# Minibinder substitutions against a bacterial ABC transporter related protein

Target sequence (possibly one domain of the protein): MLEVNVTKKLGTTLINVSFEAPEKGITVLYGHSGAGKTSVINMLSGLLKPDKGRICLNGNVLFDSAKKINTPVHKRKAGYIFQDKRLFPFMSVRKNLLFGRKRGISPKVRLEDITALLGISDLLDRKPDFLSGGEGQRIAIGRALLAEPDFLLMDEPMSSLDQDRKNELIPYIRKIPEKFGIPVVLVTHAYEEAAALADHVVLLDGGRVTGNGKSKMILPRINYAAPLSPAQ

Starting binder sequence: MEEELKKVLEEATEKGKLTKKEEKELEKLMEKVADAYQKDDEKAKEKALKNLIKYLKKYPQARHLVIPNKDAEGSVAFIISP

The two are predicted to dock like this:
């Protein structure tokens, strides 16, 4: 269980969020640009320090202002999949995938199992230069998984992809919670992405949670209102 | 040292090529940074960051290979915690 209760003042915006992400499954943070989605995911990763509150993963405290705990980024065991993929162009796909893997320890997650899972086995000896956006994201996901994280964070992982590449990527993202038994927190402003991916939805507006629950309970209410606008 | 890496990555530089030997050297330097942080060894972190920073000052054209977009802080975070 990932438990999040934090506040952060960013200029004139007050982020004040409370939610839970289950041990298994995809929790989608859904809202328009400026709603605080990226700030929340950055506070989970340790890239942004909250002003107050607590972040806890399966009883492990990552941040607690009252106890003066702020676990450094490198010790949070988060896999962070960025919108821009962050593949190193001078490394092969194989070397990108292995970049974050623990050394000197017998791995629990094998390269061959990840490349088969993500349909990237034929790409290993290539450089990233000519990969599709969807292939690039599957490689970024594979790299994160090979580091054996305790949770995954995905910041608009499909926003730069055309619909066909999104349709290809969605099934791969869906496999992750079942195969690895870890929480996934995914940020999006696109209703159809949330509908396809989310087991749980956290609605964000103006830096606050306006809805929180199972996808089947939350998303139909939005669909009858107005659809969200794209990010600014 | 992390702040110094961020500052080096923020400096504008012209894109250029590295030789295969220079690319392998950069790859090893980055792997040593990631390894030092996984081990949480403060002396190893300092040494690995110092060597990477020295390399990026010697080969400014390599800076864009480490930061694929203009997000130096996110790139430092990724290098230390992939």
């Amino acid at each position: 269980m990932l438990e999040v209760n934090v506040t952060k003042k960013l200029g004139t915006t007050l982020i004040n969020v409370s939610f839970e992400a289950p041990e298994k499954g995809i929790t989608v943070l859904y809202g328009h640009s400026g709603a605080g989605k990226t700030s929340v995911i950055n506070m989970l990763s340790g890239l942004l320090k909250p002003d107050k509150g607590r972040i806890c993963l399966n009883g492990n405290v990552l941040f607690d202002s009252a106890k003066k705990i702020n676990t450094p980024v490198h010790k949070r065991k988060a896999g962070y999949i960025f919108q821009d993929k962050r593949l190193f162009p001078f490394m092969s796909v194989r070397k990108n995938l292995l970049f974050g893997r623990k050394r000197g320890i017998s791995p629990k997650v094998r390269l061959e199992d990840i490349t088969a899972l993500l349909g990237i086995s034929d790409l290993l000896d290539r450089k990233p230069d000519f990969l599709s956006g969807g292939e690039g994201q599957r490689i970024a996901i594979g790299r994160a998984l090979l580091a054996e994280p305790d949770f995954l964070l995905m910041d608009e992982p499909m926003s730069s992809l055309d619909q066909d590449r999104k349709n290809e990527l969605i099934p791969y993202i869906r496999k992750i919670p079942e195969k690895f038994g870890i929480p996934v927190v995914l940020v999006t402003h696109a209703y159809e992405e949330a509908a396809a991916l989310a087991d749980h939805v956290v609605l964000l507006d103006g830096g606050r949670v306006t809805g929180n629950g199972k996808s089947k309970m939350i998303l139909p209410r939005i669909n009858y209102a107005a659809p969200l606008s794209p990010a600014q | 040292m992390e702040e110094e890496l961020k500052k080096v990555l923020e400096e504008a530089t012209e894109k250029g090529k590295l030789t295969k030997k220079e690319e392998k050297e950069l790859e090893k330097l980055m792997e040593k940074v990631a390894d030092a942080y996984q081990k949480d060894d403060e002396k190893a972190k300092e040494k690995a960051l110092k060597n990477l920073i020295k390399y990026l000052k010697k080969y400014p054209q390599a800076r864009h290979l480490v930061i694929p977009n203009k997000d130096a802080e996110g790139s430092v975070a990724f290098i230390i915690s992939p």

Every structure and every effect on binding described here came from computation, not experiment.

## Helix 2 and the binder's loops

The predicted effect of Asp40Thr with Lys45His on binding was strongly detrimental. Binder Asp40, in the loop after helix 2, had formed a salt bridge with target Lys75 and a hydrogen bond with His74, which Lys45 only grazed from helix 3. Neither replacement held a steady contact. Losing the charge pair was a plausible cause, although the substitutions were not tested separately.

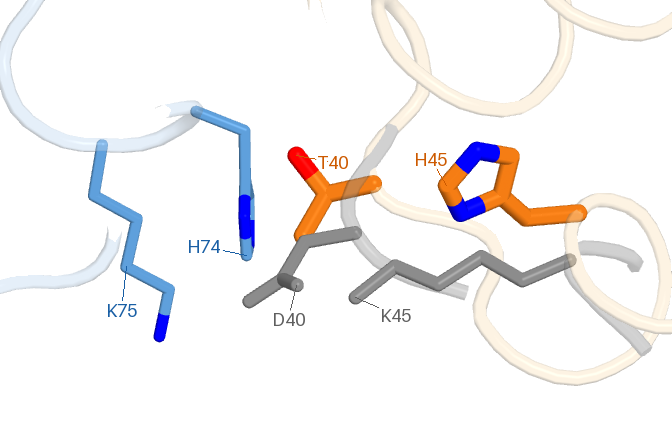
Asp40Thr and Lys45His near target His74 and Lys75, with old side chains in gray, new ones in orange and target residues in blue. Here and below, any dashes link polar atoms that lie close in one sampled model; the text goes by what most predictions agree on, which may be fewer bonds.

Glu27Asp with Gln38Met probably impaired binding severely. In helix 2 of the parent sequence, Glu27 lay against target Met91 and paired with Lys95, while Gln38 touched Lys102. The shorter aspartate may have fallen short of its partner, but the mutant could not be placed reliably on the target, so its contacts were unknown.

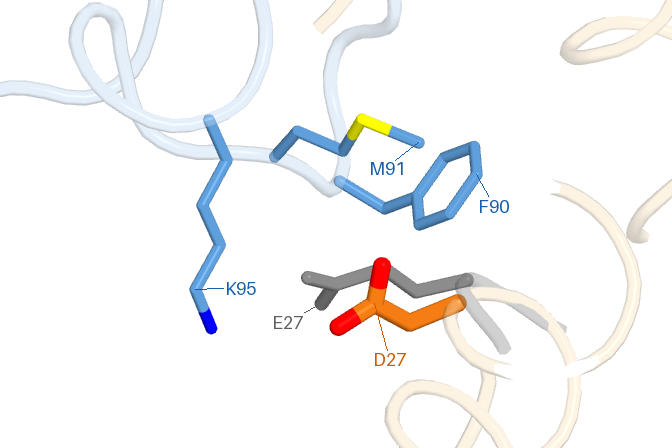
Glu27Asp, overlaid on the parent's pose, beside target Phe90, Met91 and Lys95.

Within the binder, Glu31Phe with Gln38Lys increased the predicted affinity for the target. Glu31 had touched target Phe99 and formed a salt bridge with Arg103. Phe31 instead rested against Met91, Lys95, Leu98 and Phe99, a largely nonpolar patch suited to an aromatic ring, and binder Asp35 took over the salt bridge. Lys38 left target Lys102 and hydrogen-bonded to the Gly100 backbone, despite the nearby positive charge of Arg103. Either substitution could have contributed, and both entered the parent sequence.

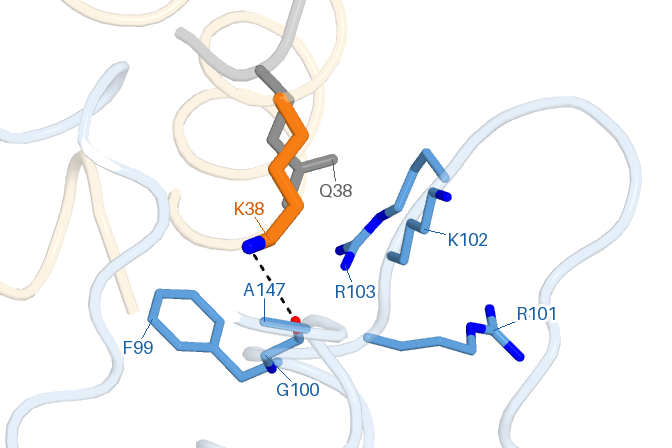
Gln38Lys beside the target stretch from Phe99 to Arg103.

With Glu14Gly, the binder's modelled grip on the target neither tightened nor loosened appreciably. This loop position made no steady target contact with either residue, consistent with the neutral result. The parent sequence kept Glu14.

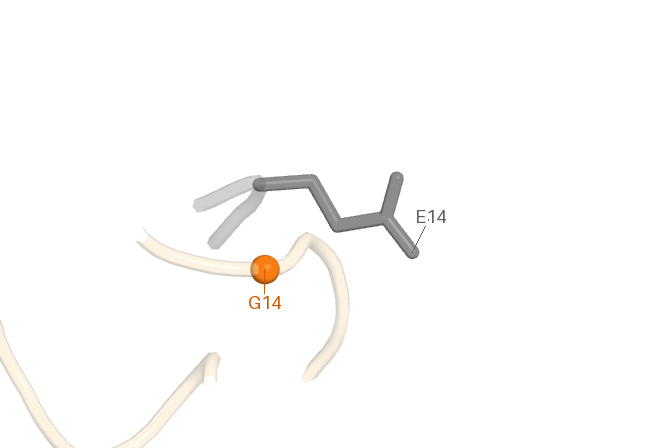
Glu14Gly, with no target residue close enough to be drawn.

## Helices 2 and 5 and the C-terminal tail

Benchmarked against the parent sequence, the Ser75Ile mutant ranked about equally for predicted binding. Ser75, in binder helix 5, had only brushed target Arg86, whereas isoleucine packed against it. The added contact brought no evident benefit and was not carried forward.

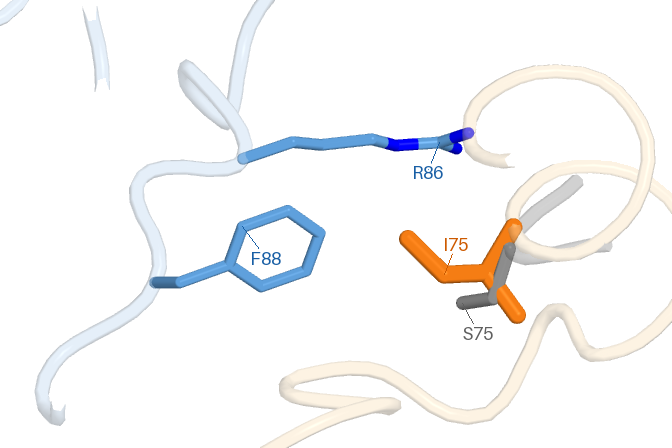
Ser75Ile near target Arg86 and Phe88.

Two substitutions, Met30Phe and Ser81Tyr, were made together, and the predicted outcome for binding was a steep decline. Phe30 met the same target residues as Met30 had: Phe88, Phe90, Met91 and Phe99. In the binder's tail, Tyr81 kept serine's contact with target His74 but lost Val73. Rigid rings may have fitted less well than flexible methionine and small serine, though the contacts did little to explain so large a drop.

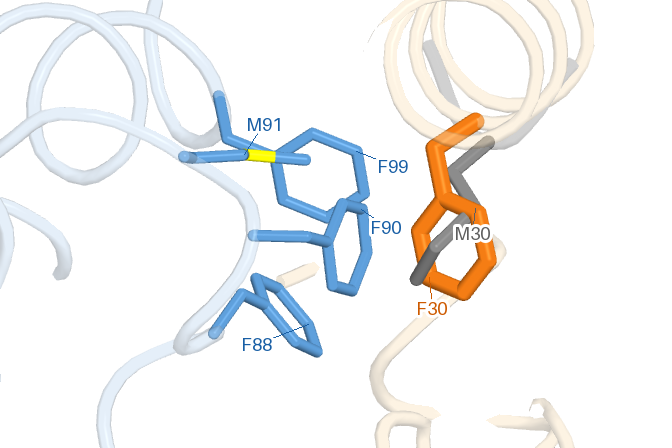
Met30Phe among target Phe88, Phe90, Met91 and Phe99.

The computed effect of Phe31Lys with Lys38Glu on binding was highly unfavorable. Lys31 hydrogen-bonded to the target backbone at Phe99 and Arg101 but gave up the ring's nonpolar packing, and binder Met30 lost target Met91. Glu38 touched Lys102 and no longer bonded to Gly100, as its carboxylate could not donate a hydrogen bond. The new polar contacts apparently did not make up for these losses.

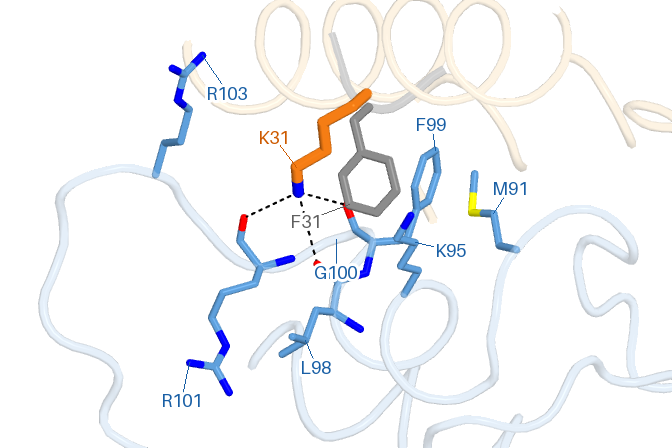
Phe31Lys with target Met91, Lys95, Leu98, Phe99 and Arg101.

Glu23Arg with Ala77Gln probably weakened binding a great deal. Binder Glu23, in helix 2, had rested on target Phe90, and Ala77, in helix 5, had lightly touched Leu47. One substitution reversed a charge, and the other put a larger polar group beside a nonpolar residue. No dependable pose emerged to show which mattered.

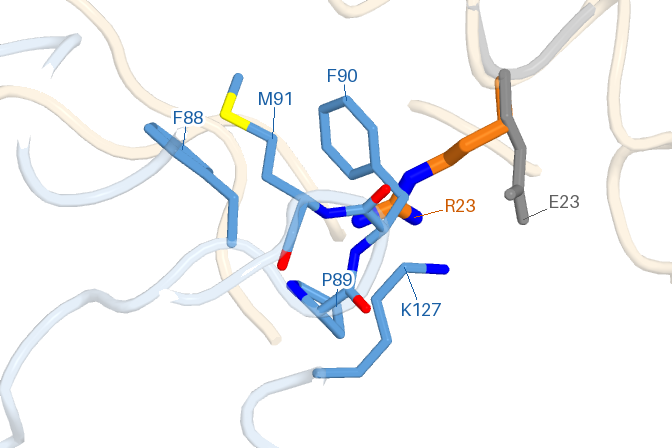
Glu23Arg, overlaid on the parent's pose, near target Phe90 and Lys127.

Asp35Asn with Ser81Tyr decreased the binder's expected affinity for the target. Asn35 still touched target Arg103 but, being neutral, lost the salt bridge. Tyr81 again lacked the Val73 contact, and binder Pro82 slipped off target Gly100. Both mutants carrying Tyr81 fared poorly, which cast suspicion on it without isolating its effect.

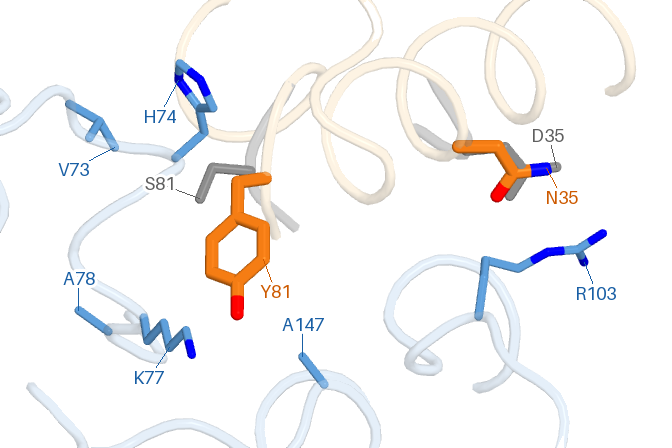
Ser81Tyr and Asp35Asn with target Val73, His74 and Arg103.

## The aromatic patch and its edges

The modelled grip of the Glu11Lys, Phe78Leu mutant on the target tightened. Position 11, in binder helix 1, had no steady target contact before or after. In helix 5, Leu78 retained phenylalanine's contacts with target Phe88 and Arg143 and exchanged Phe99 for Arg86. Binder Asp71 also packed against Arg86, while Gly74 lost its backbone hydrogen bond to it. The smaller leucine may have let the helix settle better, though an indirect effect of Lys11 remained possible. The parent sequence took on both substitutions.

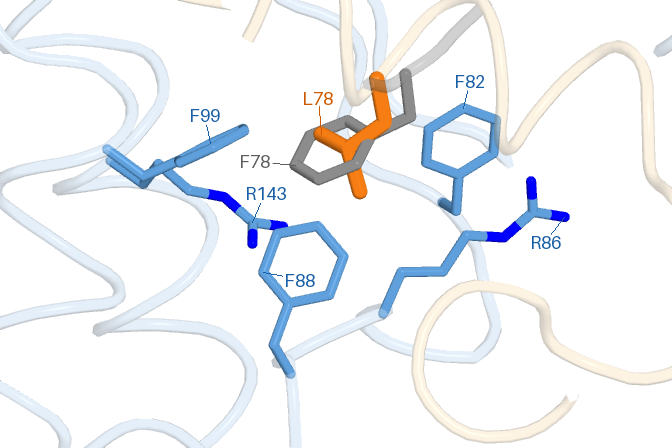
Phe78Leu among target Phe82, Arg86, Phe88, Phe99 and Arg143.

Compared with this new parent sequence, the Phe31Pro mutant ranked lower for predicted binding. Proline still touched target Met91 and Phe99 but missed Lys95 and Leu98. Contacts shifted along helix 2, and binder Asp35 traded its salt bridge with target Arg103 for a hydrogen bond to that residue's backbone. This single substitution supported the value of Phe31, although proline's tendency to distort helices may have added to the cost of the lost packing.

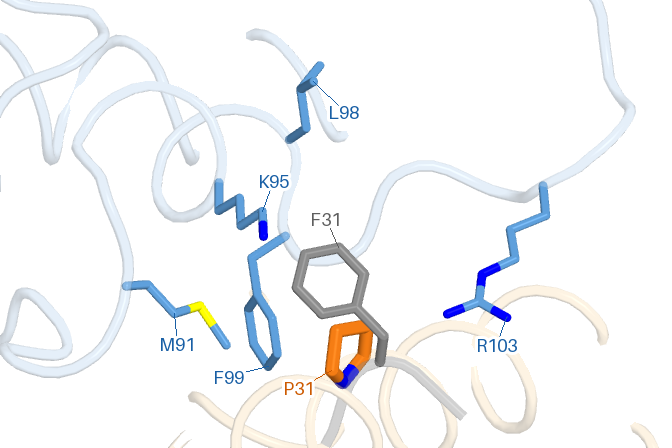
Phe31Pro beside target Met91, Lys95, Leu98 and Phe99.

The binder next received Glu27Ser and Phe31Glu, and the computed outcome for binding was a decline. Ser27 lost the salt bridge to target Lys95 and only skimmed Phe90 and Met91. Glu31 kept Phe99 alone of the ring's partners. Both positions thus withdrew from Met91 and Lys95, which likely explained the loss.

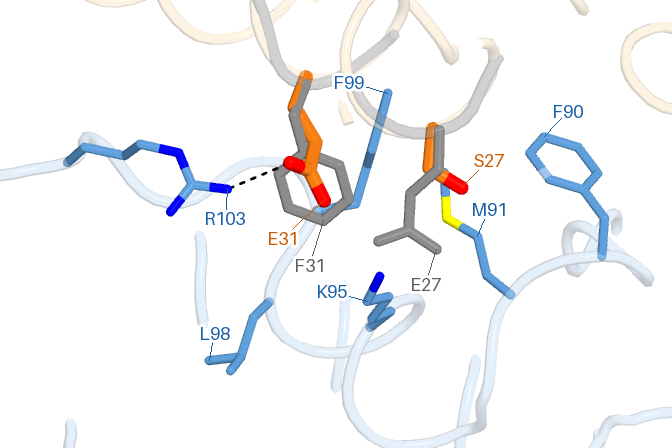
Phe31Glu and Glu27Ser with target Phe90, Met91, Lys95 and Phe99.

The predicted effect of Ala77Met on binding was essentially neutral. Alanine had touched only target Leu47, while methionine also reached Val73, Tyr80 and Phe82. The site evidently had room for a flexible nonpolar chain, but the broader contact brought no clear gain, and Ala77 stayed.

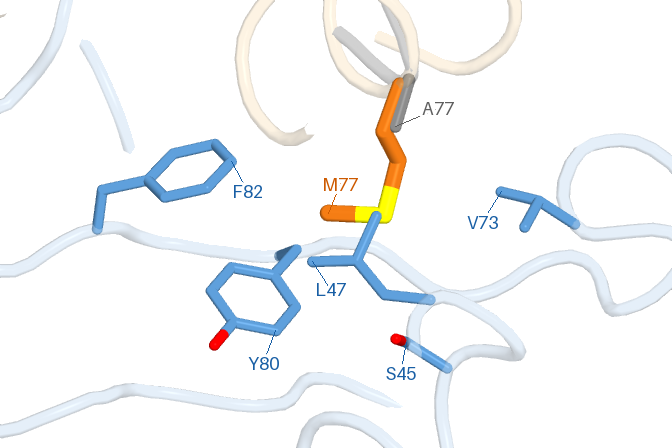
Ala77Met near target Leu47, Val73, Tyr80 and Phe82.

Ala77Ile with Pro82Leu probably impaired binding greatly. Ile77 touched target Leu47, as alanine had. At the binder's C-terminus, Leu82 kept target Phe99 but exchanged Gly100 for Arg143, and neighboring Ser81 came away from Val73 and His74. The tail may have needed proline's rigidity, or the branched isoleucine may have displaced the helix leading into it.

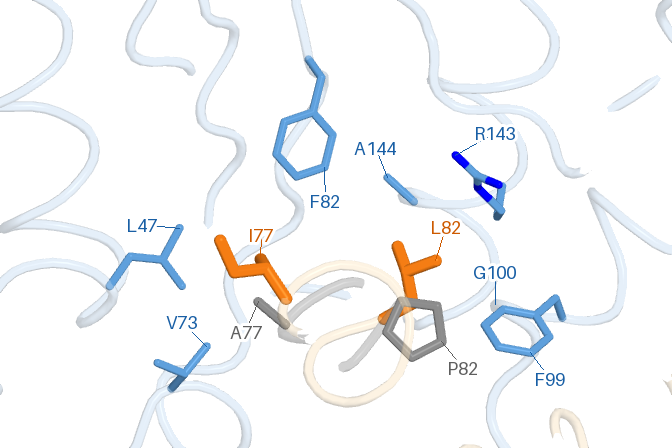
Pro82Leu and Ala77Ile with target Leu47, Val73, Phe99, Gly100 and Arg143.

Within the binder, Phe31Glu with Leu78Phe sharply decreased the predicted affinity for the target. Both positions had returned to their starting residues. Glu31 touched target Phe99 and bonded to the Gly100 backbone but lost Met91, Lys95 and Leu98, while Phe78 left Arg86 for Phe82 and Phe99. Binder Met30 and Ala34 also lost packing, and Asp35 lost its salt bridge. This suggested that helix 2 sat less snugly, without showing how much each reversal contributed.

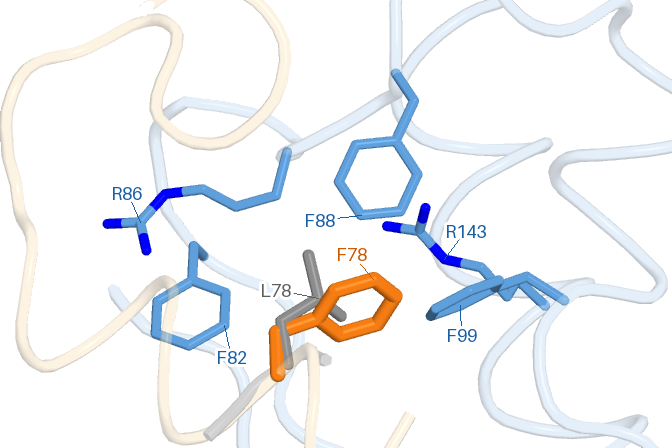
Leu78Phe among target Phe82, Arg86, Phe88, Phe99 and Arg143.

## Helix 2 near target Phe90 and the loop before helix 5

The modelled grip of the Glu23Phe mutant loosened drastically. Binder Glu23 had lain against target Phe90, but a ring in its place yielded no trustworthy pose, so no new contacts could be assessed. Both mutants that replaced Glu23 fared very badly, hinting that its negative charge mattered, perhaps because target Lys127 was nearby.

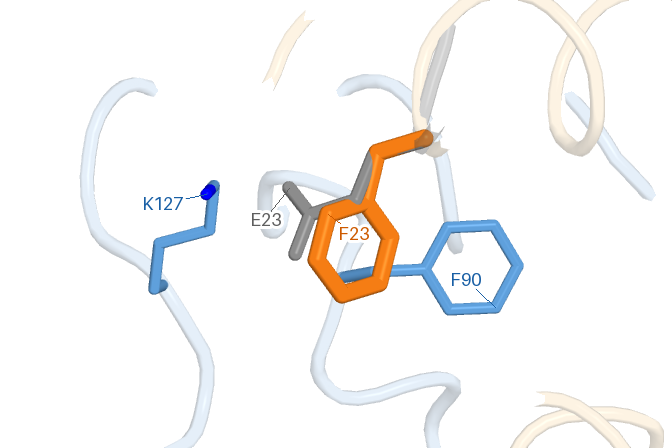
Glu23Phe, overlaid on the parent's pose, beside target Phe90 and Lys127.

Set against the parent sequence, the Ile67Ala mutant ranked higher for predicted binding and was carried forward. Neither residue at this binder loop position made steady contact with the target, so the contacts did not explain the gain. An effect on the loop's shape was one possibility.

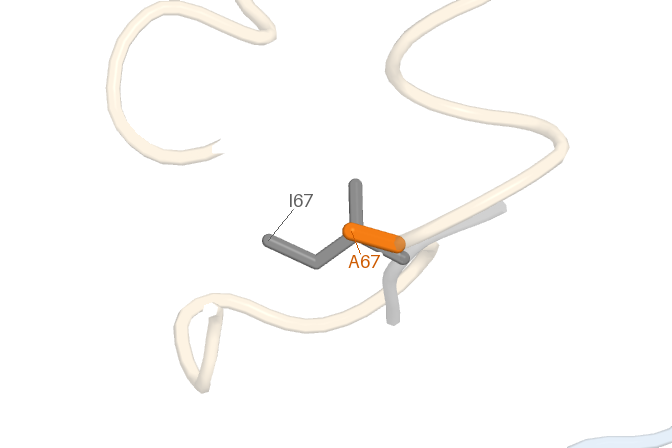
Ile67Ala, with no target residue near enough to be shown.

## The whole interface

The best design carried Glu11Lys, Glu31Phe, Gln38Lys, Ile67Ala and Phe78Leu. It had a confidently modelled interface and was predicted to bind far better than the starting binder.

Final binder sequence: MEEELKKVLEKATEKGKLTKKEEKELEKLMFKVADAYKKDDEKAKEKALKNLIKYLKKYPQARHLVAPNKDAEGSVALIISP

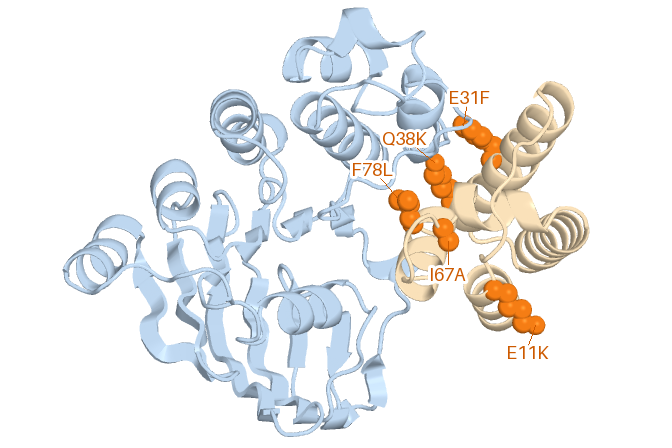
The final complex, with the target in pale blue, the binder in pale orange and side chains that differ from the start as orange spheres.

The predictions favored nonpolar coverage of target Phe88, Phe90, Met91, Leu98 and Phe99. Binder Leu26, Met30, Ala34 and Leu65 contributed, along with an aromatic ring at position 31. Leucine at 78, against target Arg86, Phe88 and Arg143, appeared preferable to phenylalanine, though it was never tested alone.

Around this patch, the favored design matched the target's positive charges with acidic binder residues: Glu23 with Lys127, Glu27 with Lys95, Asp35 with Arg103, Asp40 with Lys75 and Asp71 with Arg86. Binder Lys38 donated hydrogen bonds to the target backbone from Phe99 to Arg101. In the tail, small Ser81 lay against target Val73 and His74, and rigid Pro82 against Phe99 and Gly100.

The predictions argued against replacing Glu23 or putting proline at 31. With less certainty, since the substitutions came in pairs, they also disfavored charged residues at 31, shortening or neutralizing the acids at 27, 35 and 40, and bulkier residues at 30, 81 and 82. Extra nonpolar contact at 75 or 77 offered no predicted advantage.